How can a small helical protein grip a surface where oily and aromatic side chains lie among charged ones? It has to cover the former without stranding the latter away from water or a partner. That is the problem posed by this site on RNA polymerase sigma 70 from Ligilactobacillus salitolerans.

Target sequence: MGLLPELDQKKTAEAVRCFFKKEYPIALRIAGKNYNSLRSPVMDGMPSATIQDKDRDKAIVKHADATLLIDNVKRAVQMVNEFDDTSGQILLKAYADRKSATQIAMDIGYSASRVSQLQQNALCQFADYFEFLTRIDLHVWCSREITG

Starting minibinder: MEEIYARMEELVEMVLQADLNADPYDYLYILRDAYKEFKKKMKAIGASHEEIDAVAEGMRQIVYLLKKRFMAAEEARNQ

The two are predicted to dock like this:
């Protein structure tokens, strides 16, 4: 077929985890929000802002960019949840409630190992919607050949 | 499981023939509803975690294909 390259699910999930570990908390702090805001409804009607205003009021633009990023993270999680409720709940428990895989496992009745796999699946779904909403691409694709 | 994979092949064809001027959410809702039915069927027959994860990844790929087609169409219209 060759319509889509093969996704490296493990590395893609790791890239999304890195985003949630490093970039997302910075955006929350800039926007003045906390982790629980991920569970709040998105304010409808906010357009996607271009992140290319490079020279004016950088602190104000940075705050607006952080707010938009937070809203798009919320939208991506909502899209994951709408498509697959288990995946969405795992993301909310992990990144809004900051629960471990063991804690999530107790909440939803799976083993910690199974929750880790379900979370990997959910993070890959998040990457799809996040790219659609933000044009930020967190996917890692399997190499079928070594290219330079 | 065979019935699910046959249906997934039909969903791929639907995405490949999608009206790219339409609202992509119309197609996304069809995919969502199909996936919900697949999950019900897999639970009813006691599908393994490996089978469940394979279907989940397949559905993710179909959604991603839909997204890429609509993004490419949007870019073409903006030229």
């Amino acid at each position: 077929m060759g319509l889509l390259p093969e996704l490296d699910q493990k590395k893609t999930a790791e890239a999304v985890r890195c985003f949630f570990k490093k970039e997302y908390p910075i955006a929350l702090r800039i926007a003045g929000k906390n982790y629980n805001s991920l569970r709040s409804p998105v304010m409808d009607g906010m357009p996607s802002a271009t992140i290319q205003d490079k020279d004016r009021d950088k602190a104000i633009v940075k705050h607006a960019d952080a707010t938009l990023l937070i809203d798009n993270v919320k939208r991506a999680v909502q899209m994951v949840n709408e498509f697959d409720d288990t995946s969405g709940q795992i993301l909310l428990k992990a990144y809004a409630d900051r629960k471990s895989a063991t804690q999530i496992a107790m909440d939803i009745g799976y083993s910690a190992s199974r929750v880790s796999q379900l979370q990997q699946n959910a993070l890959c779904q998040f990457a799809d919607y996040f790219e659609f909403l933000t044009r930020i691409d967190l996917h890692v694709w399997c190499s079928r050949e070594i290219t330079g | 499981m065979e019935e699910i994979y046959a249906r997934m092949e039909e969903l791929v064809e639907m995405v490949l023939q999608a009206d790219l001027n339409a609202d992509p959410y119309d197609y996304l809702y069809i995919l969502r509803d199909a996936y919900k039915e697949f999950k019900k069927k897999m639970k009813a027959i006691g599908a393994s975690h490996e089978e469940i994860d394979a279907v989940a990844e397949g559905m993710r790929q179909i959604v991603y294909l839909l997204k890429k087609r609509f993004m490419a169409a949007e870019e073409a219209r903006n030229q």

All structures and verdicts here are computed predictions of the interface, untested by experiment. Each step makes one or more swaps in the incumbent, the best binder design so far, and is judged against it.

## Step 1

Problem: What does E57M, in the binder's third helix, do to the starting design?

Solution: It underperforms badly in silico. Glu57 only grazes target Leu7 and Gln9, whereas methionine packs against Gln9 and Asn121. The contacts don't explain the loss, though these polar neighbours may suit an oily side chain poorly.

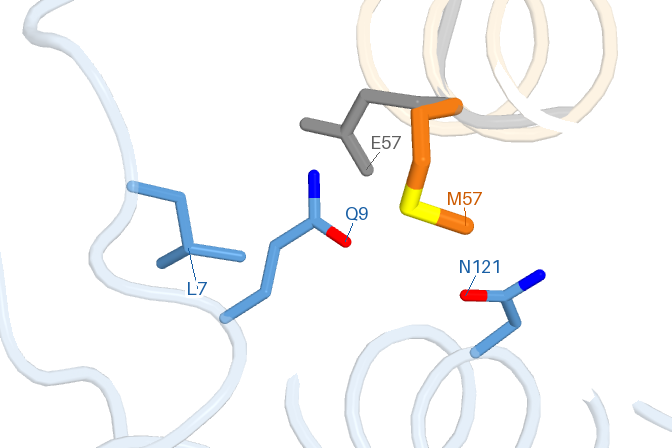
E57M near target Leu7, Gln9 and Asn121, with the old side chain gray, the new one orange and target residues blue. Here and below, any dashes link polar atoms that lie close in one sampled model; the discussion ignores those that don't recur across predictions.

## Step 2

Problem: How does Y64E, further along that helix, fare?

Solution: The variant is a far poorer predicted binder. Tyr64 lies against target Leu4, Asp128, His139 and Trp141 and hydrogen-bonds to Glu131. Glutamate keeps only the Trp141 contact and puts negative charge near Asp128, so lost packing and repulsion probably both contribute.

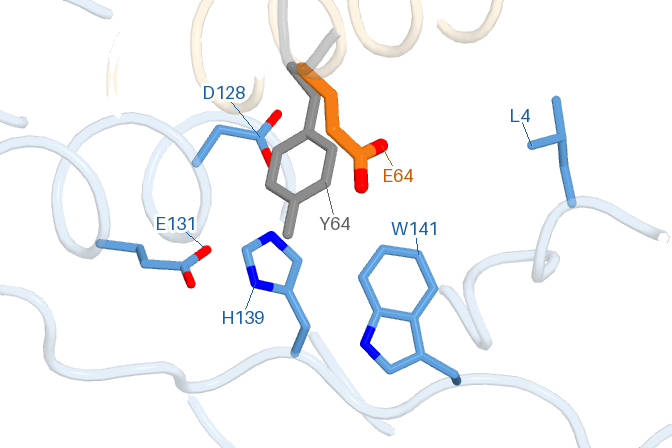
Y64E with target Leu4, Asp128, Glu131, His139 and Trp141.

## Step 3

Problem: What follows from Y35E in the second helix?

Solution: In silico, it underperforms by a wide margin. Tyr35 rests on target Phe83 and Asp84, while glutamate touches only Phe83. An acid is probably a poor substitute for a ring beside an aromatic and another acid.

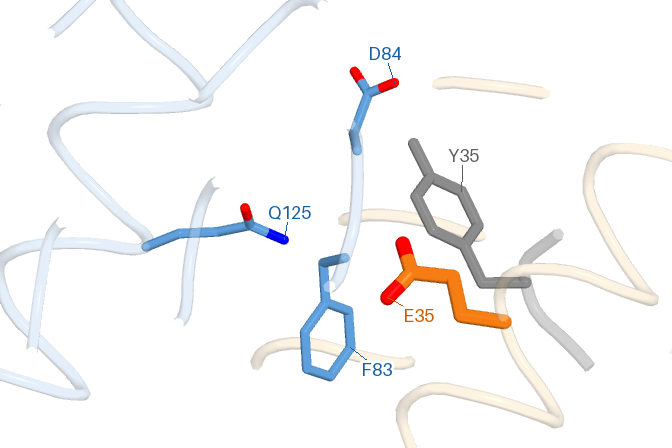
Y35E with target Phe83 and Asp84.

## Step 4

Problem: How does H49Q, early in the third helix, compare?

Solution: It is a much poorer predicted binder. His49 packs against target Arg114, but with glutamine no reliable bound arrangement emerges. Losing a flat ring beside arginine may matter, although that hardly explains so large a drop.

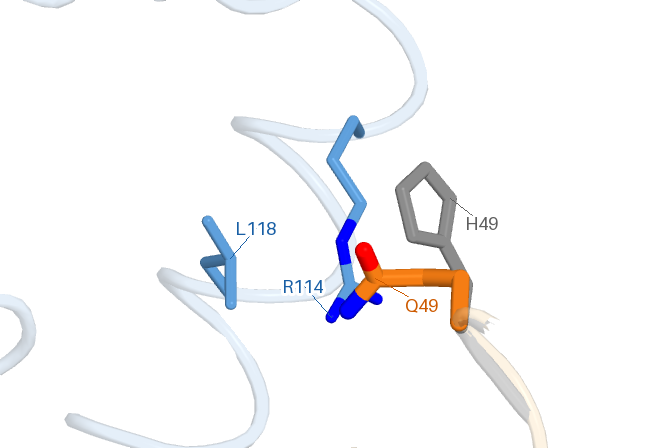
H49Q laid onto the incumbent's pose, with target Arg114 and Leu118.

## Step 5

Problem: What happens with N21D+H49D, in a loop and the third helix?

Solution: The pair performs about the same in silico, so the incumbent stays. Binder position 21 makes no lasting target contact before or after. Asp49 keeps histidine's packing on target Arg114 and adds a salt bridge, which may compensate for the ring as neutral glutamine cannot.

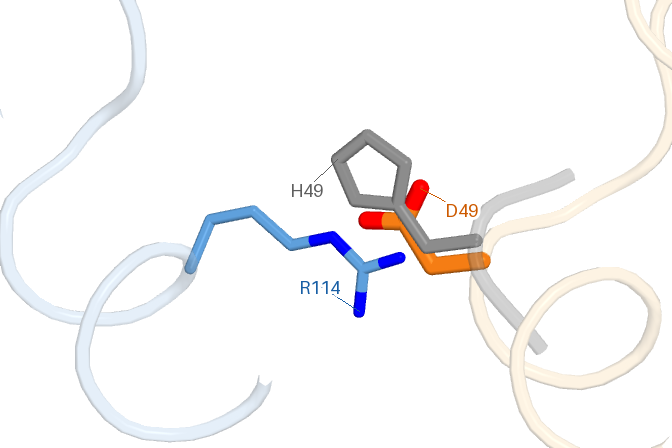
H49D beside target Arg114.

## Step 6

Problem: What is the effect of R60L, midway along the third helix?

Solution: The design underperforms heavily in silico. Arg60 packs against target Leu7, Cys124, Gln125 and Asp128, forming a salt bridge with the last. Leucine has neither the reach nor the charge, which may be why the complex cannot be modelled with confidence.

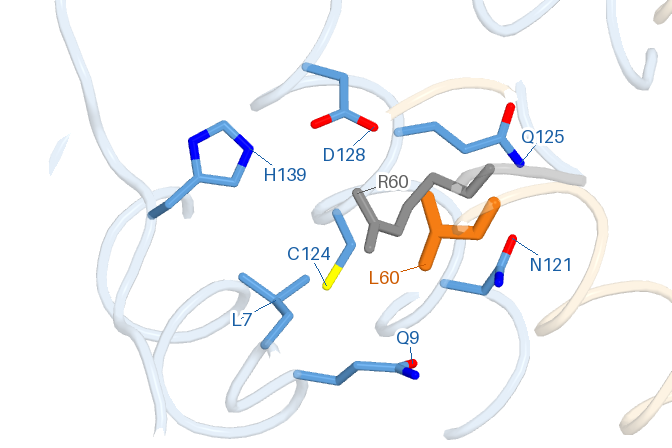
R60L with target Leu7, Cys124, Gln125 and Asp128.

## Step 7

Problem: How do the neighbouring swaps R60L+Q61V fare together?

Solution: They yield a far poorer predicted binder. Leu60 touches target Gln9, Cys124 and Gln125, and Val61 packs on Leu4, which Gln61 only brushes. Binder Lys67 now pairs with Asp128, apparently an inadequate replacement for the arginine's bridge. Binder Asp53 also loses its hydrogen bond to target Asn121, and binder Tyr64 leaves Leu4.

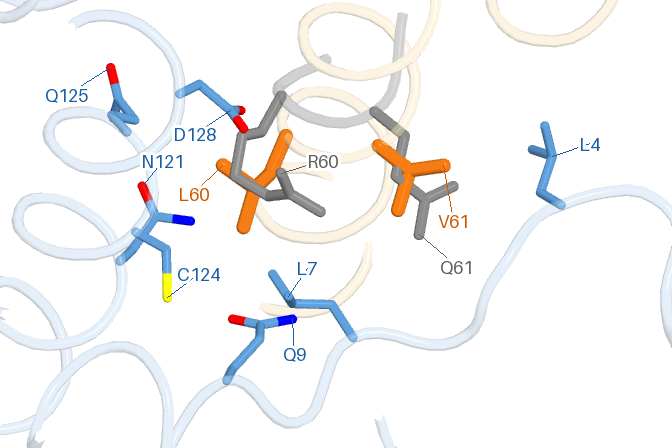
R60L+Q61V with target Leu4, Gln9, Cys124, Gln125 and Asp128.

## Step 8

Problem: What comes of Y25I+E57H, in the second and third helices?

Solution: This combination strongly underperforms in silico. Tyr25 packs on target Met79, a contact the shorter isoleucine does not hold. His57 settles against target Gln9, which glutamate only skims. Either swap could be responsible.

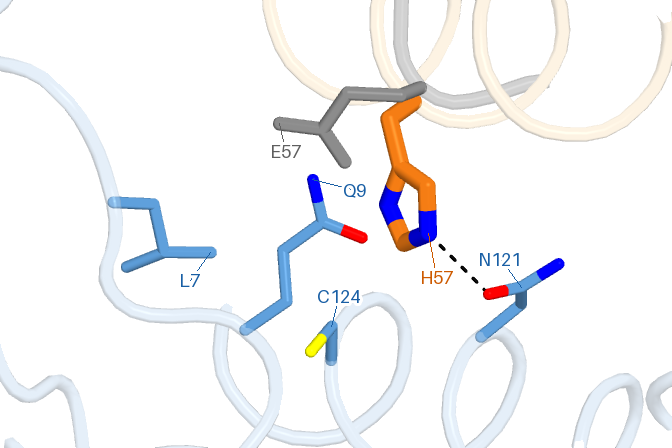
E57H with target Leu7, Gln9 and Asn121.

## Step 9

Problem: Y64F removes a hydroxyl from the third helix. What results?

Solution: The result is a much poorer predicted binder. Phenylalanine keeps the packing on target Leu4, Asp128, His139 and Trp141 but cannot hydrogen-bond to Glu131. The bond from binder Asp53 to target Asn121 also goes. With the ring preserved, the hydroxyl appears to matter in its own right.

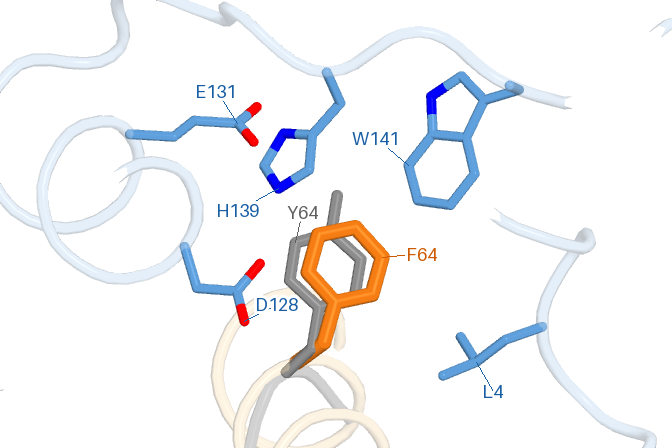
Y64F with target Leu4, Asp128, Glu131, His139 and Trp141.

## Step 10

Problem: What does L16I do in the first helix?

Solution: It roughly ties in silico and is not carried forward. Neither side chain holds a steady target contact, so exchanging these hydrophobic isomers probably leaves the interface undisturbed.

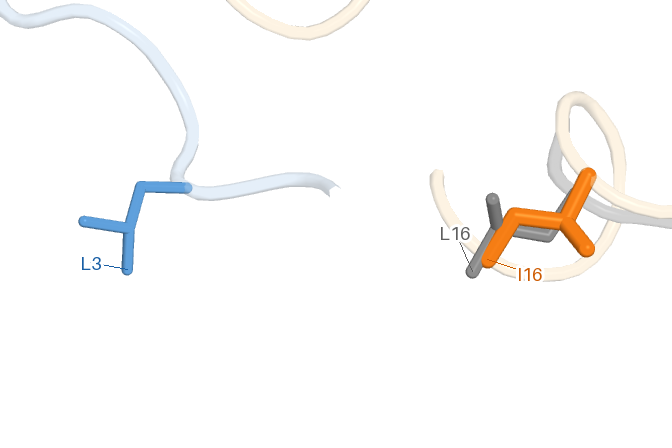
L16I with target Leu3.

## Step 11

Problem: How does E57I+R60K, within the third helix, compare?

Solution: It is a far poorer predicted binder. No trustworthy pose remains to compare with Glu57's light touch on target Leu7 and Gln9 or Arg60's bridge to Asp128. Lysine keeps the charge without arginine's broad hydrogen-bonding tip, but the oily Ile57 could equally be at fault.

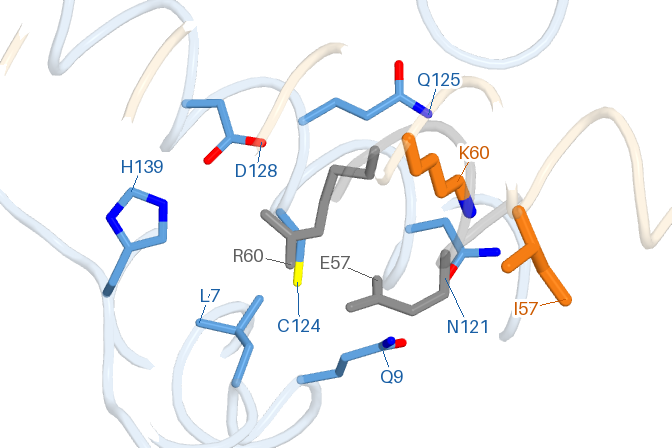
E57I+R60K with target Leu7, Gln9, Gln125 and Asp128.

## Step 12

Problem: What happens when H49P puts proline early in the third helix?

Solution: The variant underperforms in silico. Proline scarcely reaches target Arg114, plausibly because it offers neither histidine's flat ring nor aspartate's charge. Binder Gln61 and Leu65 gain packing on target Leu4, but binder Arg32 loses its salt bridge to target Glu82.

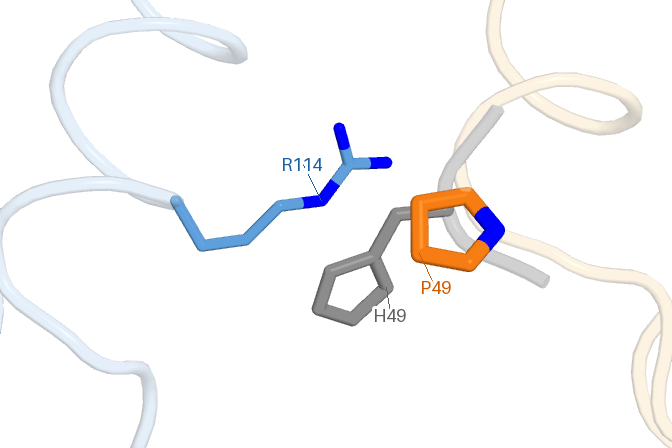
H49P beside target Arg114.

## Step 13

Problem: What does R60W+Y64K, on successive turns of the third helix, produce?

Solution: It produces a much poorer predicted binder, whose placement on the target is uncertain. A ring and a positive charge remain, in reversed order. Presumably they cannot reproduce the arginine's bridge to target Asp128 and the tyrosine's bond to Glu131.

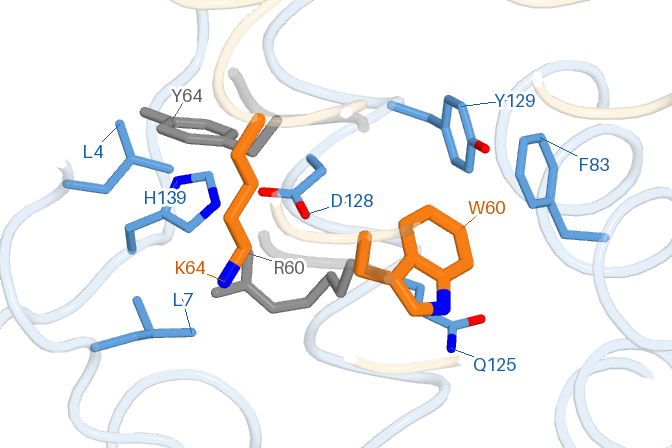
R60W+Y64K with target Leu4, Leu7, Asp128 and His139.

## Step 14

Problem: How does the adjacent pair Y64V+L65M fare in the third helix?

Solution: In silico, it underperforms severely, with no dependable pose. In the incumbent, Leu65 only grazes target Leu4, while Tyr64 reaches from Leu4 to Trp141. Small, nonpolar Val64 is the likelier cause, though neither swap is tested alone.

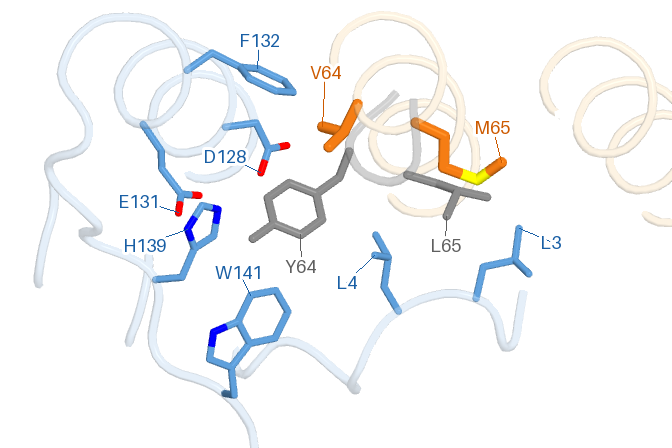
Y64V+L65M with target Leu4, Glu131, His139 and Trp141.

## Step 15

Problem: What follows from M8Q+V63P, in the first and third helices?

Solution: The pair outperforms in silico and becomes the incumbent. Binder position 8 has no steady target contact either way. Val63 packs on target Phe83 and Tyr129, and proline keeps only Phe83. Binder Val12, Gln61 and Ile62 now meet target Met1, while the binder-to-target links Arg32–Glu82, Asp53–Asn121 and Lys67–Glu131 lose their salt bridge or hydrogen bond. Proline usually strains a helix and might reseat this one, but neither swap can be credited alone.

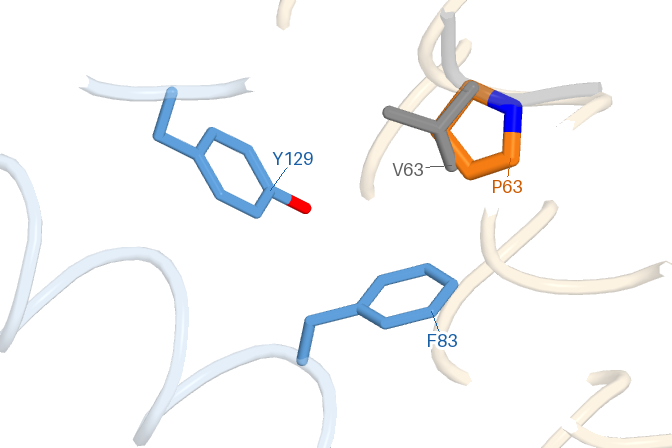
V63P with target Phe83 and Tyr129.

## Step 16

Problem: How does Y25M, in the second helix, compare with the incumbent?

Solution: It is a poorer predicted binder. Like isoleucine earlier, methionine fails to hold tyrosine's contact with target Met79, suggesting that a broad ring fits better. Binder Arg32 trades packing on target Glu82 for a salt bridge to it.

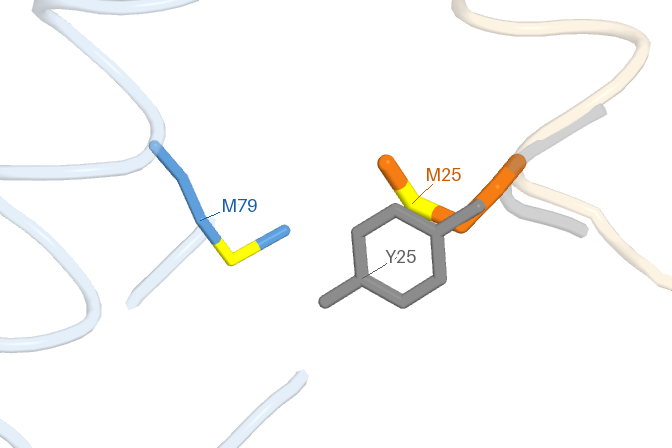
Y25M beside target Met79.

## Step 17

Problem: What is the effect of Y64A+M71E, both in the third helix?

Solution: The design underperforms greatly in silico, and no convincing complex is found. Alanine removes the ring and hydroxyl that engage target Trp141 and Glu131. Glutamate replaces a methionine that packs on target Phe132 and Arg135. Earlier swaps cast suspicion on Ala64, but Glu71 may contribute.

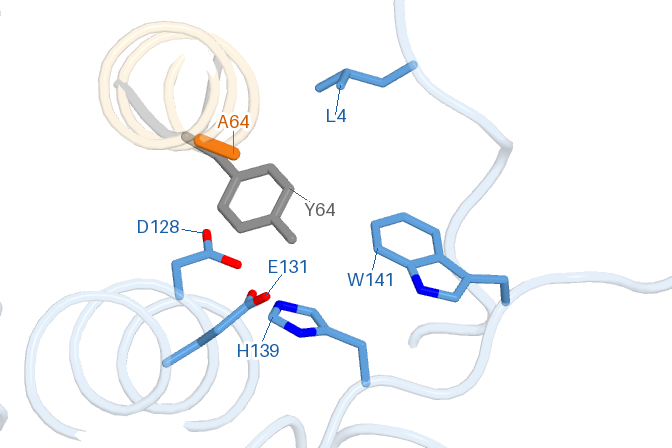
Y64A laid onto the incumbent's pose, with target Leu4, Glu131, His139 and Trp141.

## Step 18

Problem: What does K67L do in the third helix?

Solution: It gives a better predicted binder and is kept. Lys67, without its bridge to target Glu131 since step 15, packs on Asp128, Tyr129 and Phe132. Leucine retains just the aromatic partners, which probably suit it better than they suit a charge. Elsewhere, binder Arg32 regains its bridge to target Glu82, binder Lys39 hydrogen-bonds to the target Phe83 backbone, and binder Met71 packs on Glu131. The binder-to-target contacts Val12–Met1, Tyr35–Asp84 and Lys39–Asp85 are lost.

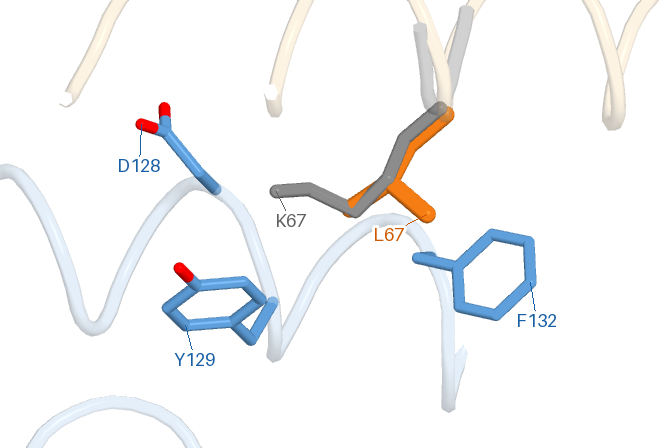
K67L with target Asp128, Tyr129 and Phe132.

## What the target wants

The overall best design carries M8Q+V63P+K67L. It is a far better predicted binder than the start, and its interface is modelled with confidence.

Final sequence: MEEIYARQEELVEMVLQADLNADPYDYLYILRDAYKEFKKKMKAIGASHEEIDAVAEGMRQIPYLLLKRFMAAEEARNQ

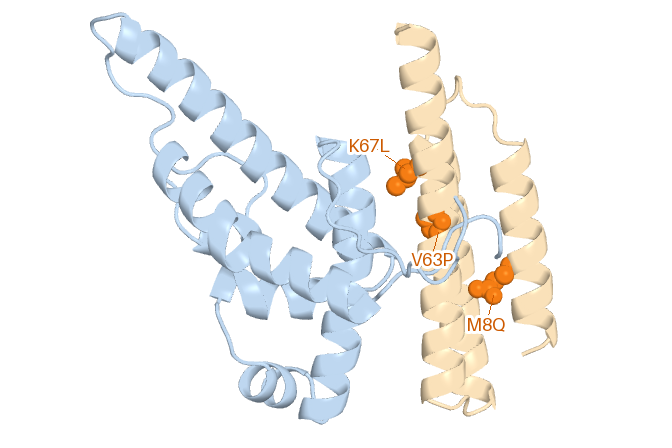
The final complex, with the target pale blue, the binder pale orange and the changed side chains as orange spheres.

The predictions favor a third helix anchored by Arg60, bridging to target Asp128, and Tyr64, whose ring meets target Leu4, His139 and Trp141 while its hydroxyl bonds to Glu131. Nearby, they favor hydrophobic Leu67 against target Tyr129 and Phe132. Pro63 sits against target Phe83, though it is tested only alongside Gln8.

In the second helix, the predictions favor tyrosines at 25 and 35, against target Met79 and Phe83. Binder position 49 appears to need histidine or aspartate facing target Arg114. Salt bridges from binder Arg32, Lys39, Asp53, Lys68 and Glu74 complete the modelled interface, although those positions are never varied.

The swaps to avoid, by these predictions, are replacing Arg60 or Tyr64, putting an acid at 35, using aliphatic side chains at 25, placing glutamine or proline at 49, and trading Glu57 for an oily residue.